# A minibinder against a Gfo/Idh/MocA family oxidoreductase

The starting design was a 63-residue minibinder directed at a Gfo/Idh/MocA family oxidoreductase from Bacillota, whose sequence here may represent a single domain.

Target: MKKLNWGMLGTGWIAHEMGEALKRVNGEIYACCATSMESAEKYAEEFDVKNAYGSADEMFDDENIDIVYIATPHNSHYEFLMKALQSGKHVFCEKAITVNDTQLEEAVKLAKKRILLFVTA

Starting binder: MELKFKSPHQELAKQVVLAIAAKDGRDAERIEITQDGDTITVRIYRRDRPDEPIVYTFPVVDN

The two are predicted to dock like this:
């Protein structure tokens, strides 16, 4: 099977942990995104990421991304989760505990409707 | 690794499970993968926190 193109949403500690894991299994970190282009470019240099974005919307417009890893601060999970699913991408949402039961149910329904994988911890 | 999932994205799920194992399984005593109906659950039992497994779920989508 072709390697998945991962899009890393957030470049903090959690994104570094997954980035190291993906390198260990020869995963493709295709894109990354942070609120500042400087942070995105630093992560891209560290993990050999092909595409660094300064906004989530720009990353979600990239049709080559297969799966988005959401590693942003907890208060933004629902917004990014729904946008990523709406853009037709699979989602891995780290520590979705800040998404209430109603929000989680909505995300699961959207993923089912669009035939997308939604992984949550 | 051969994983038997009920998912239209079975090969994608395998790559995700491999990434989870690489991230959280390095210090794990045991990794459990179970399927109950349309949900796949990965549980990672760490040696220093055996009563606090890290749990990931994969809600399965039907075509």
């Amino acid at each position: 099977m072709k390697k998945l193109n991962w899009g890393m949403l957030g470049t903090g500690w959690i994104a570094h942990e997954m980035g190291e894991a993906l390198k260990r299994v020869n995963g493709e970190i295709y894109a990354c995104c942070a609120t500042s282009m400087e942070s995105a470019e630093k992560y891209a240099e560290e993990f050999d990421v092909k595409n660094a974005y300064g906004s989530a919307d720009e990353m979600f417009d990239d049709e080559n991304i297969d799966i988005v890893y959401i590693a942003t601060p907890h208060n933004s999970h629902y917004e990014f989760l729904m946008k990523a699913l709406q853009s037709g991408k699979h989602v891995f949402c780290e520590k979705a505990i800040t998404v209430n039961d109603t929000q989680l149910e909505e995300a699961v329904k959207l993923a089912k409707k669009r035939i997308l994988l939604f992984v949550t911890a | 690794m051969e994983l038997k999932f009920k998912s239209p994205h079975q090969e994608l799920a395998k790559q995700v499970v491999l990434a989870i194992a690489a991230k959280d399984g390095r210090d794990a005593e045991r990794i459990e993968i179970t399927q109950d109906g349309d949900t796949i659950t990965v549980r990672i039992y760490r040696r220093d926190r055996p009563d606090e497994p890290i749990v990931y779920t994969f809600p399965v989508v039907d075509n």

The binder's first helix lay across a largely hydrophobic target surface that included Leu4, Trp6, Phe92 and Leu117. Its third strand ran alongside the target's strand from Phe118 to Thr120, and the following loop reached target Lys112 and Ile115.

All structures and binding outcomes described here were computed, not measured. Each candidate was made from the best design so far, its parent, and compared with it.

## p.Glu11Ile + p.Val16Tyr

This pair gave a much worse predicted binder and was discarded. In the parent's helix, Glu11 had touched target Met1, and Val16 had rested on target Trp6, Phe92 and Val119. The candidate could not be placed reliably on the target. Tyrosine may have been too bulky for the valine's site, but neither mutation was tested alone.

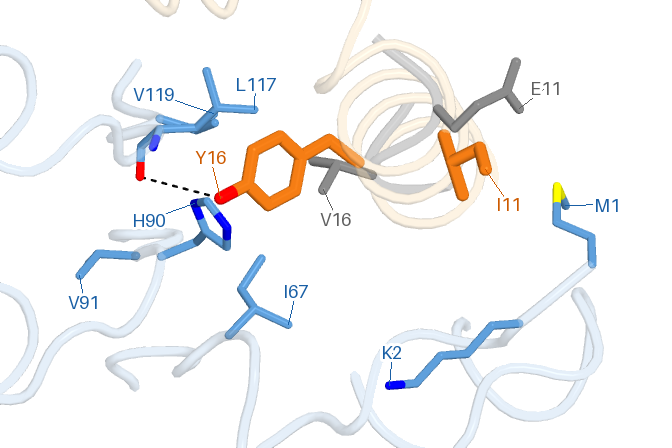
Binder p.Glu11Ile + p.Val16Tyr near target Met1, His90, Leu117 and Val119, with old side chains gray, new ones orange and target residues blue. Dashes in these pictures mark polar contacts in a single prediction; the text counts only contacts that most of the models share.

## p.Pro59Tyr

p.Pro59Tyr appeared highly beneficial to predicted binding and was carried forward. Both residues, in the binder's third strand, lay against target Val108 and Phe118, but tyrosine added a main-chain hydrogen bond to Phe118. Proline lacks an amide hydrogen, so its replacement probably improved strand pairing while supplying a larger nonpolar surface. Binder Val16 and Tyr56 lost contact with target Val119.

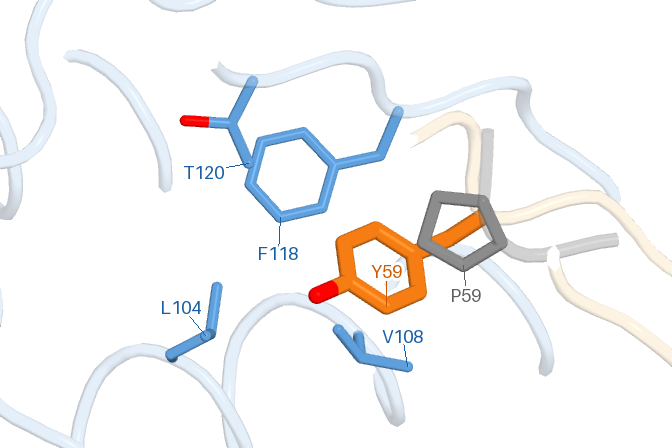
Binder p.Pro59Tyr with target Leu104, Val108, Phe118 and Thr120.

## p.Asp38Glu + p.Val61Pro

With these two loop mutations, the modelled association seemed to improve, and both entered the parent. Glu38 kept the salt bridge that Asp38 had made with target Lys112, though not its packing. Pro61 touched target Ile115 and Leu116, where valine had touched Lys112 and Ile115. Proline may have stiffened the loop, but the two contributions could not be separated.

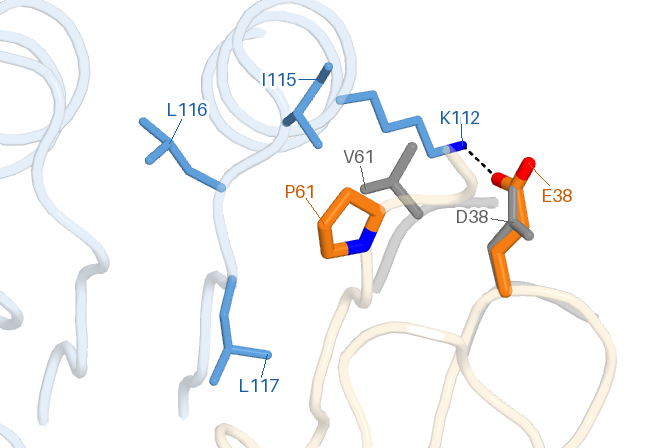
Binder p.Asp38Glu + p.Val61Pro with target Lys112, Ile115 and Leu116.

## p.Glu11Asp + p.Asp48Ser

This combination brought no real change in predicted binding and was not adopted. The shorter acid at helix position 11 still reached target Met1, while loop position 48 had no lasting target contact as either residue.

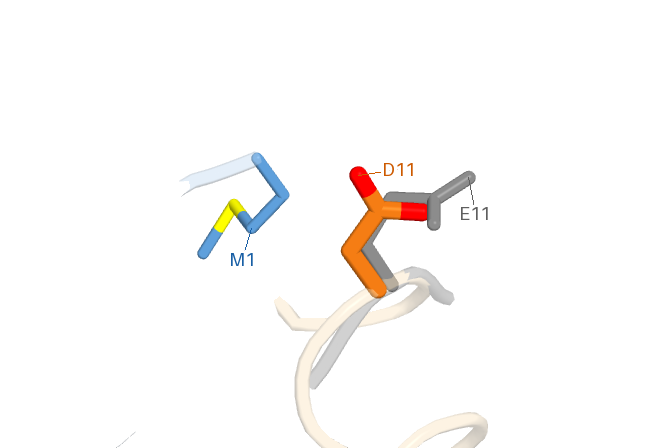
Binder p.Glu11Asp with target Met1.

## p.Leu18Tyr

p.Leu18Tyr appeared inconsequential for computed binding, so the parent stood. Leucine and tyrosine at this helix position both only grazed target Val25, which presumably left the ring little to bury.

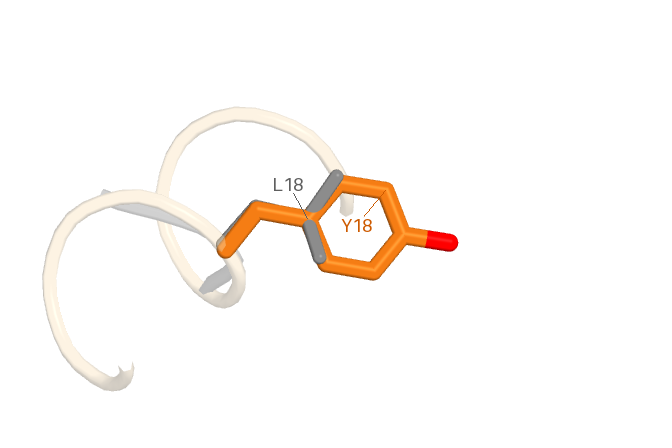
Binder p.Leu18Tyr, with no target residue close enough to be drawn.

## p.Gln15Ile

With p.Gln15Ile, the predicted association seemed to hold, and glutamine stayed. From the helix, Gln15 had hydrogen-bonded to the main chain of target Lys2 and Leu4. Isoleucine kept only the packing against Leu4. Either those bonds were worth little or nonpolar contact compensated for them.

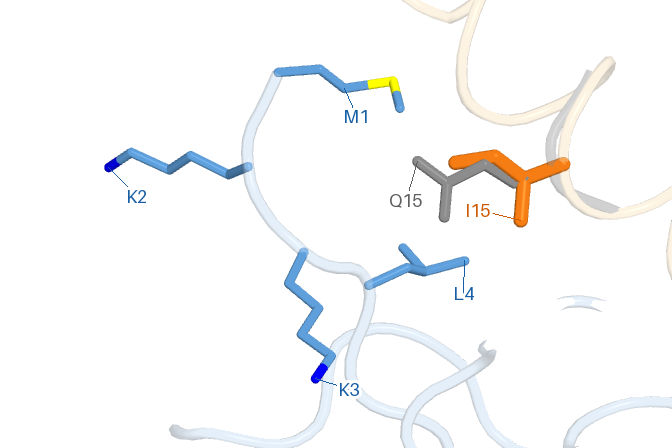
Binder p.Gln15Ile with target Met1, Lys2, Lys3 and Leu4.

## p.Phe58Trp

This mutation produced a far worse binder in the prediction and was rejected. Tryptophan in the third strand met target Leu117 and Val119, just as phenylalanine had, and binder Pro8 and Glu38 gained packing on target Ile115 and Lys112, respectively. These contacts did not explain the loss, although the larger ring may have fitted poorly.

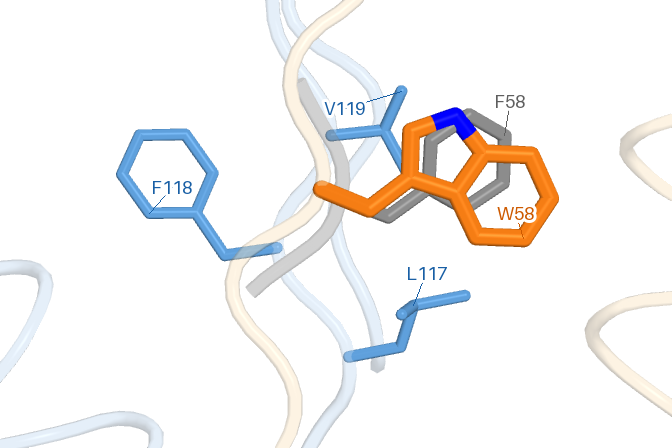
Binder p.Phe58Trp with target Leu117, Phe118 and Val119.

## p.Ala19Val + p.Glu38Pro

The pair appeared to matter little for modelled binding and was set aside. Helix position 19 exchanged target Trp6 for Met18 and Leu22, and binder Gln15 lost its hydrogen bond to target Leu4. Pro38 gave up the salt bridge to target Lys112, suggesting that it was dispensable, unless the valine masked a cost.

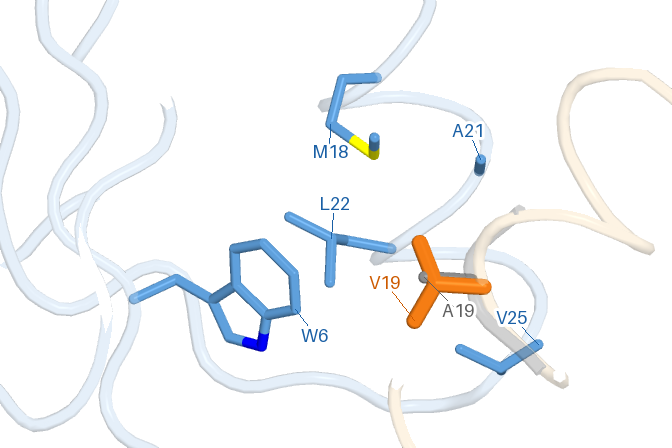
Binder p.Ala19Val with target Trp6, Met18 and Leu22.

## p.Tyr59Trp

With tryptophan at position 59, the computed association seemed to hold, and the parent kept tyrosine. The larger ring preserved the strand's hydrogen bond and packing, and also reached target Leu104 and Thr120. The site apparently had room for more bulk without rewarding it.

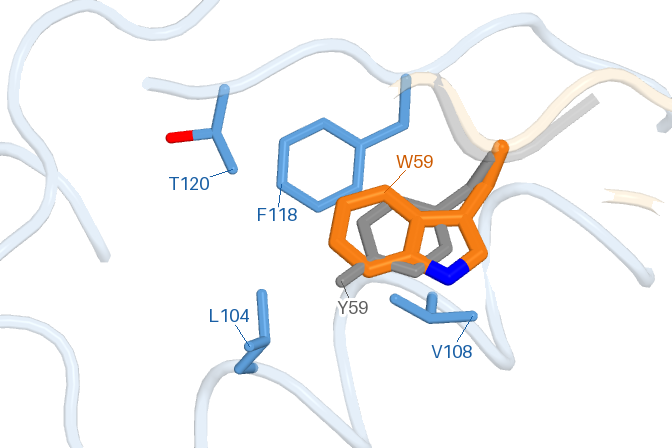
Binder p.Tyr59Trp with target Leu104, Val108, Phe118 and Thr120.

## p.Val16Ala

p.Val16Ala made a worse predicted binder and was dropped. Valine had sat against target Trp6 and Phe92, which alanine scarcely reached. Along the helix, Gln15 lost both hydrogen bonds, Ala19 moved from target Trp6 to Met18, and Leu12 gained target Ile67. Removing two methyl groups probably underfilled the hydrophobic site and let the helix shift.

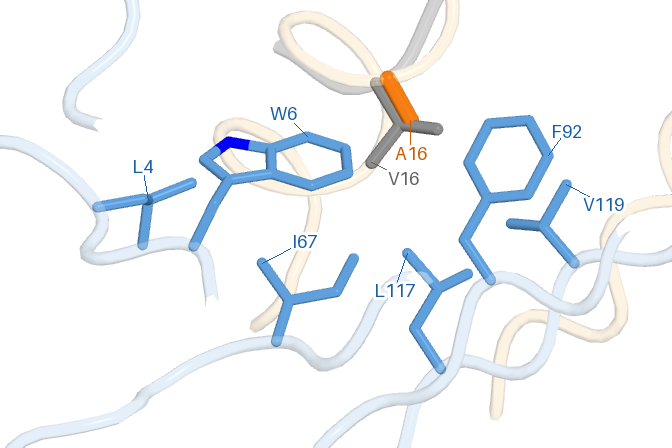
Binder p.Val16Ala with target Leu4, Trp6, Ile67 and Phe92.

## p.Pro61Arg

p.Pro61Arg appeared neutral for predicted binding and was not retained. Arginine left target Ile115 and Leu116 to lie against Lys112 and hydrogen-bond to its main chain, and binder Glu38 also packed against that lysine. The loop seemed to accept either arrangement.

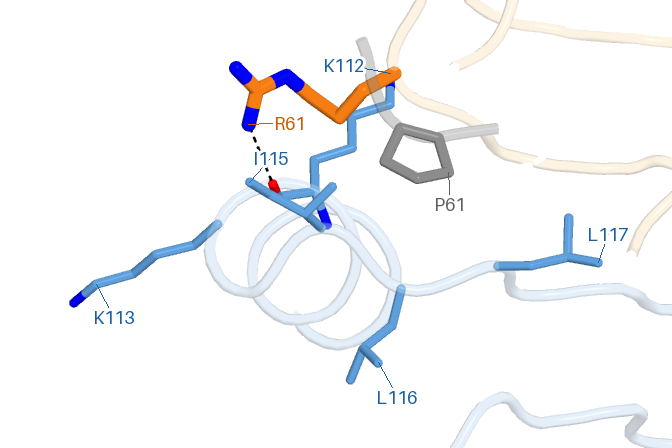
Binder p.Pro61Arg with target Lys112, Ile115 and Leu116.

## p.His9Met + p.Tyr59Ile

With both mutations, the modelled association seemed unchanged, and neither was kept. In the helix, Met9 added target Leu117 to histidine's contact with Ile115. Ile59 preserved tyrosine's contacts and added target Lys112, while binder Pro61 and Asn63 gained target Lys112 and Ile115, respectively. A gain at one position could have hidden a loss at the other.

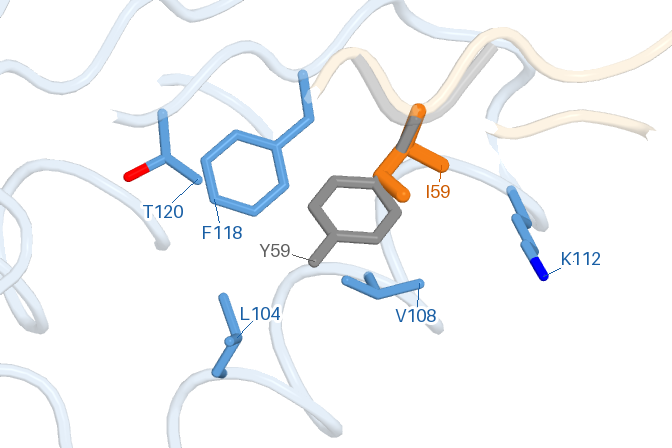
Binder p.Tyr59Ile with target Val108, Lys112 and Phe118.

## p.His9Leu

p.His9Leu yielded a better predicted binder, which became the parent. Histidine had touched only target Ile115, whereas leucine also met Leu116. An aliphatic side chain plausibly suited these nonpolar neighbours better than a polar imidazole. Binder Pro61 also gained contact with target Lys112, and Asn63 hydrogen-bonded to that lysine.

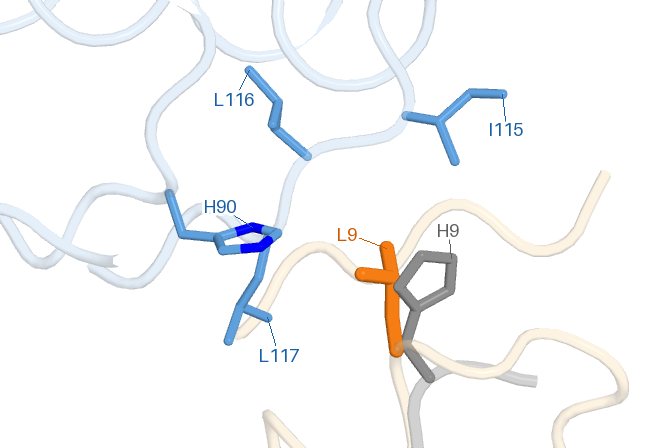
Binder p.His9Leu with target His90, Ile115, Leu116 and Leu117.

## p.Tyr59Asn

p.Tyr59Asn appeared detrimental to computed binding and was discarded. Asparagine kept the strand pairing and the contact with target Val108, and even added a hydrogen bond to the main chain of Phe118. However, it no longer packed against Phe118, and binder Asn63 lost its bond to target Lys112. The extra polar contact apparently could not replace nonpolar surface.

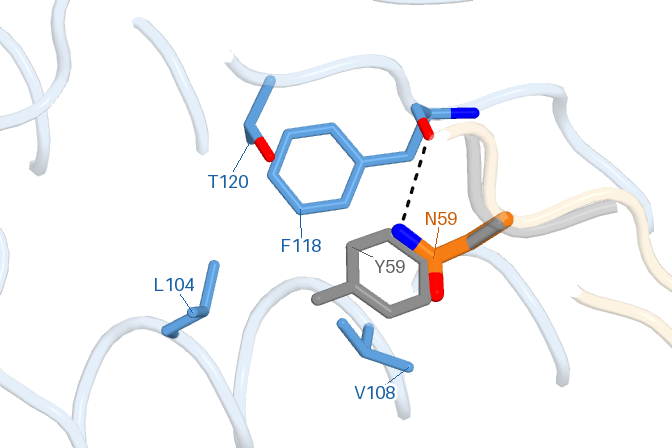
Binder p.Tyr59Asn with target Val108 and Phe118.

## p.Ala22Tyr + p.Lys23Tyr

With these two helix mutations, the predicted association seemed to deteriorate sharply, so the parent stood. Tyr22 still touched target Ala21 but packed against Arg24 in place of alanine's main-chain hydrogen bond to it. Tyr23, like lysine, met target Glu17 and Met18, though without a positive charge to complement the glutamate.

Binder Gln15, Ala19 and Arg26 drew away from target Lys2, Trp6 and Arg24, respectively. The added bulk may have displaced the helix, but neither tyrosine could be blamed individually.

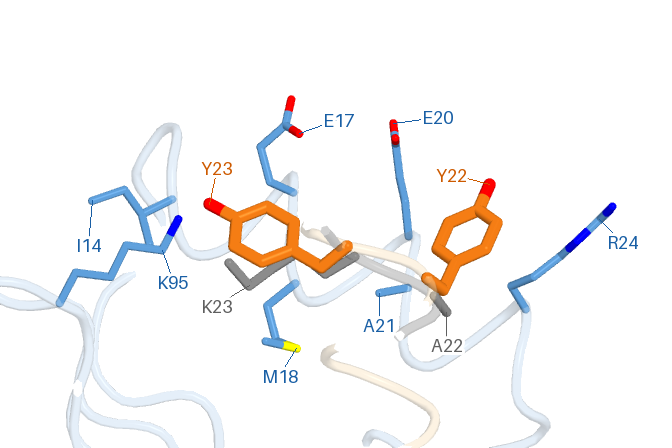
Binder p.Ala22Tyr + p.Lys23Tyr with target Glu17, Met18, Ala21 and Arg24.

## p.Arg26Ile

This loop mutation gave a much worse modelled binder and was rejected. Arg26 had rested against target Arg24 despite their like charges, yet removing that apparent repulsion left no dependable binding pose. Arginine may have supported the binder's own loop, but the contacts did not establish a cause.

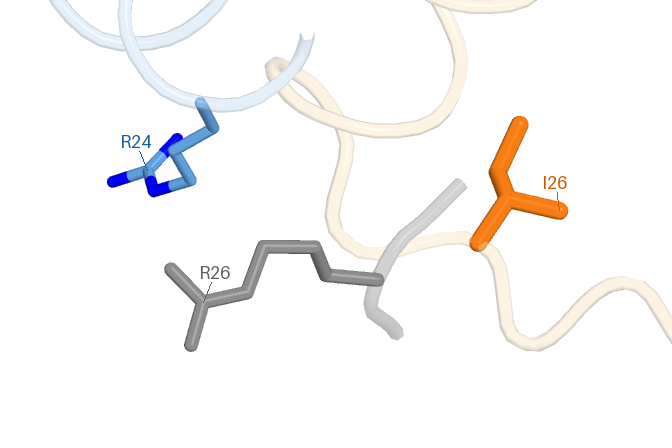
Binder p.Arg26Ile with target Arg24.

## p.Tyr59Val

p.Tyr59Val appeared unfavourable for predicted binding and was not adopted. Valine kept the strand's hydrogen bond, touched target Val108 and Phe118, and added Lys112, while binder Asn63 lost its bond to that lysine. Together with the asparagine result, this suggested that strand pairing worked best with a larger nonpolar side chain.

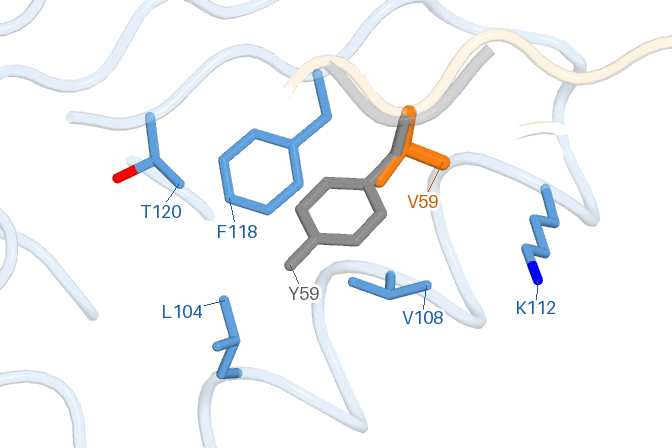
Binder p.Tyr59Val with target Val108, Lys112 and Phe118.

## p.Asn63Val

With p.Asn63Val, the computed association seemed to hold, and asparagine stayed. The binder's terminal residue traded its hydrogen bond to target Lys112 for packing on Ile115. Loss of that bond was therefore unlikely to explain, by itself, the declines with Asn59 and Val59.

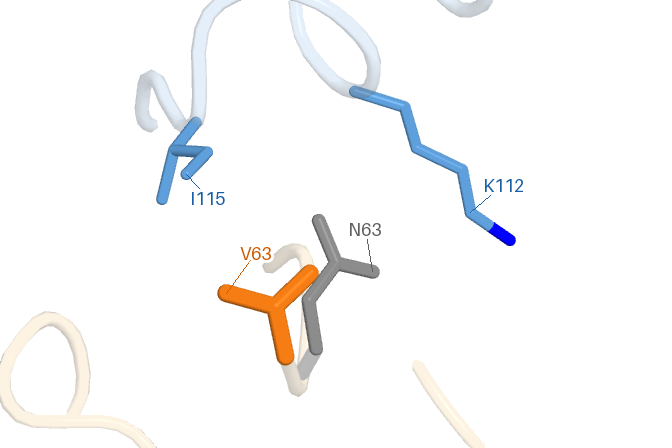
Binder p.Asn63Val with target Lys112 and Ile115.

## The resulting design

The best design carried p.His9Leu + p.Asp38Glu + p.Pro59Tyr + p.Val61Pro. It was predicted to bind far better than the starting design, with a confidently modelled interface.

Final binder: MELKFKSPLQELAKQVVLAIAAKDGRDAERIEITQDGETITVRIYRRDRPDEPIVYTFYVPDN

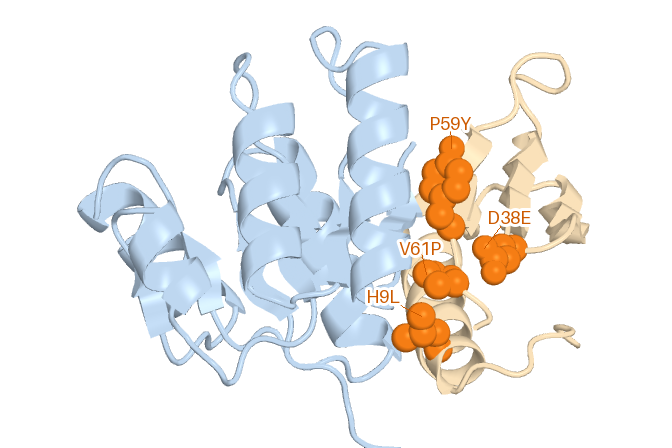
The final complex, with the target pale blue, the binder pale orange and side chains that differ from the start as orange spheres.

## What the predictions favoured

Along the binder's third strand, the predictions favoured main-chain pairing with target Phe118 and Thr120. Position 59 was best served by a residue with an amide hydrogen and a large nonpolar surface against target Val108 and Phe118. Tyrosine and tryptophan suited it, as did isoleucine in a double mutant, whereas proline, asparagine and valine fell short. Position 58 preferred phenylalanine over target Leu117 and Val119.

In the helix, they favoured leucine at position 9 against target Ile115 and Leu116, and valine at 16 against Trp6 and Phe92, with Leu12 and Ile20 completing the hydrophobic face. The loop pair Glu38 and Pro61 helped jointly, although each could be replaced, and positions 15, 18 and 63 also tolerated change.

The changes to avoid were alanine at 16, tryptophan at 58, isoleucine in place of Arg26, and the combinations Ile11 with Tyr16 and Tyr22 with Tyr23. Overall, the modelled target rewarded strand pairing and well-sized hydrophobic side chains more than additional side-chain hydrogen bonds.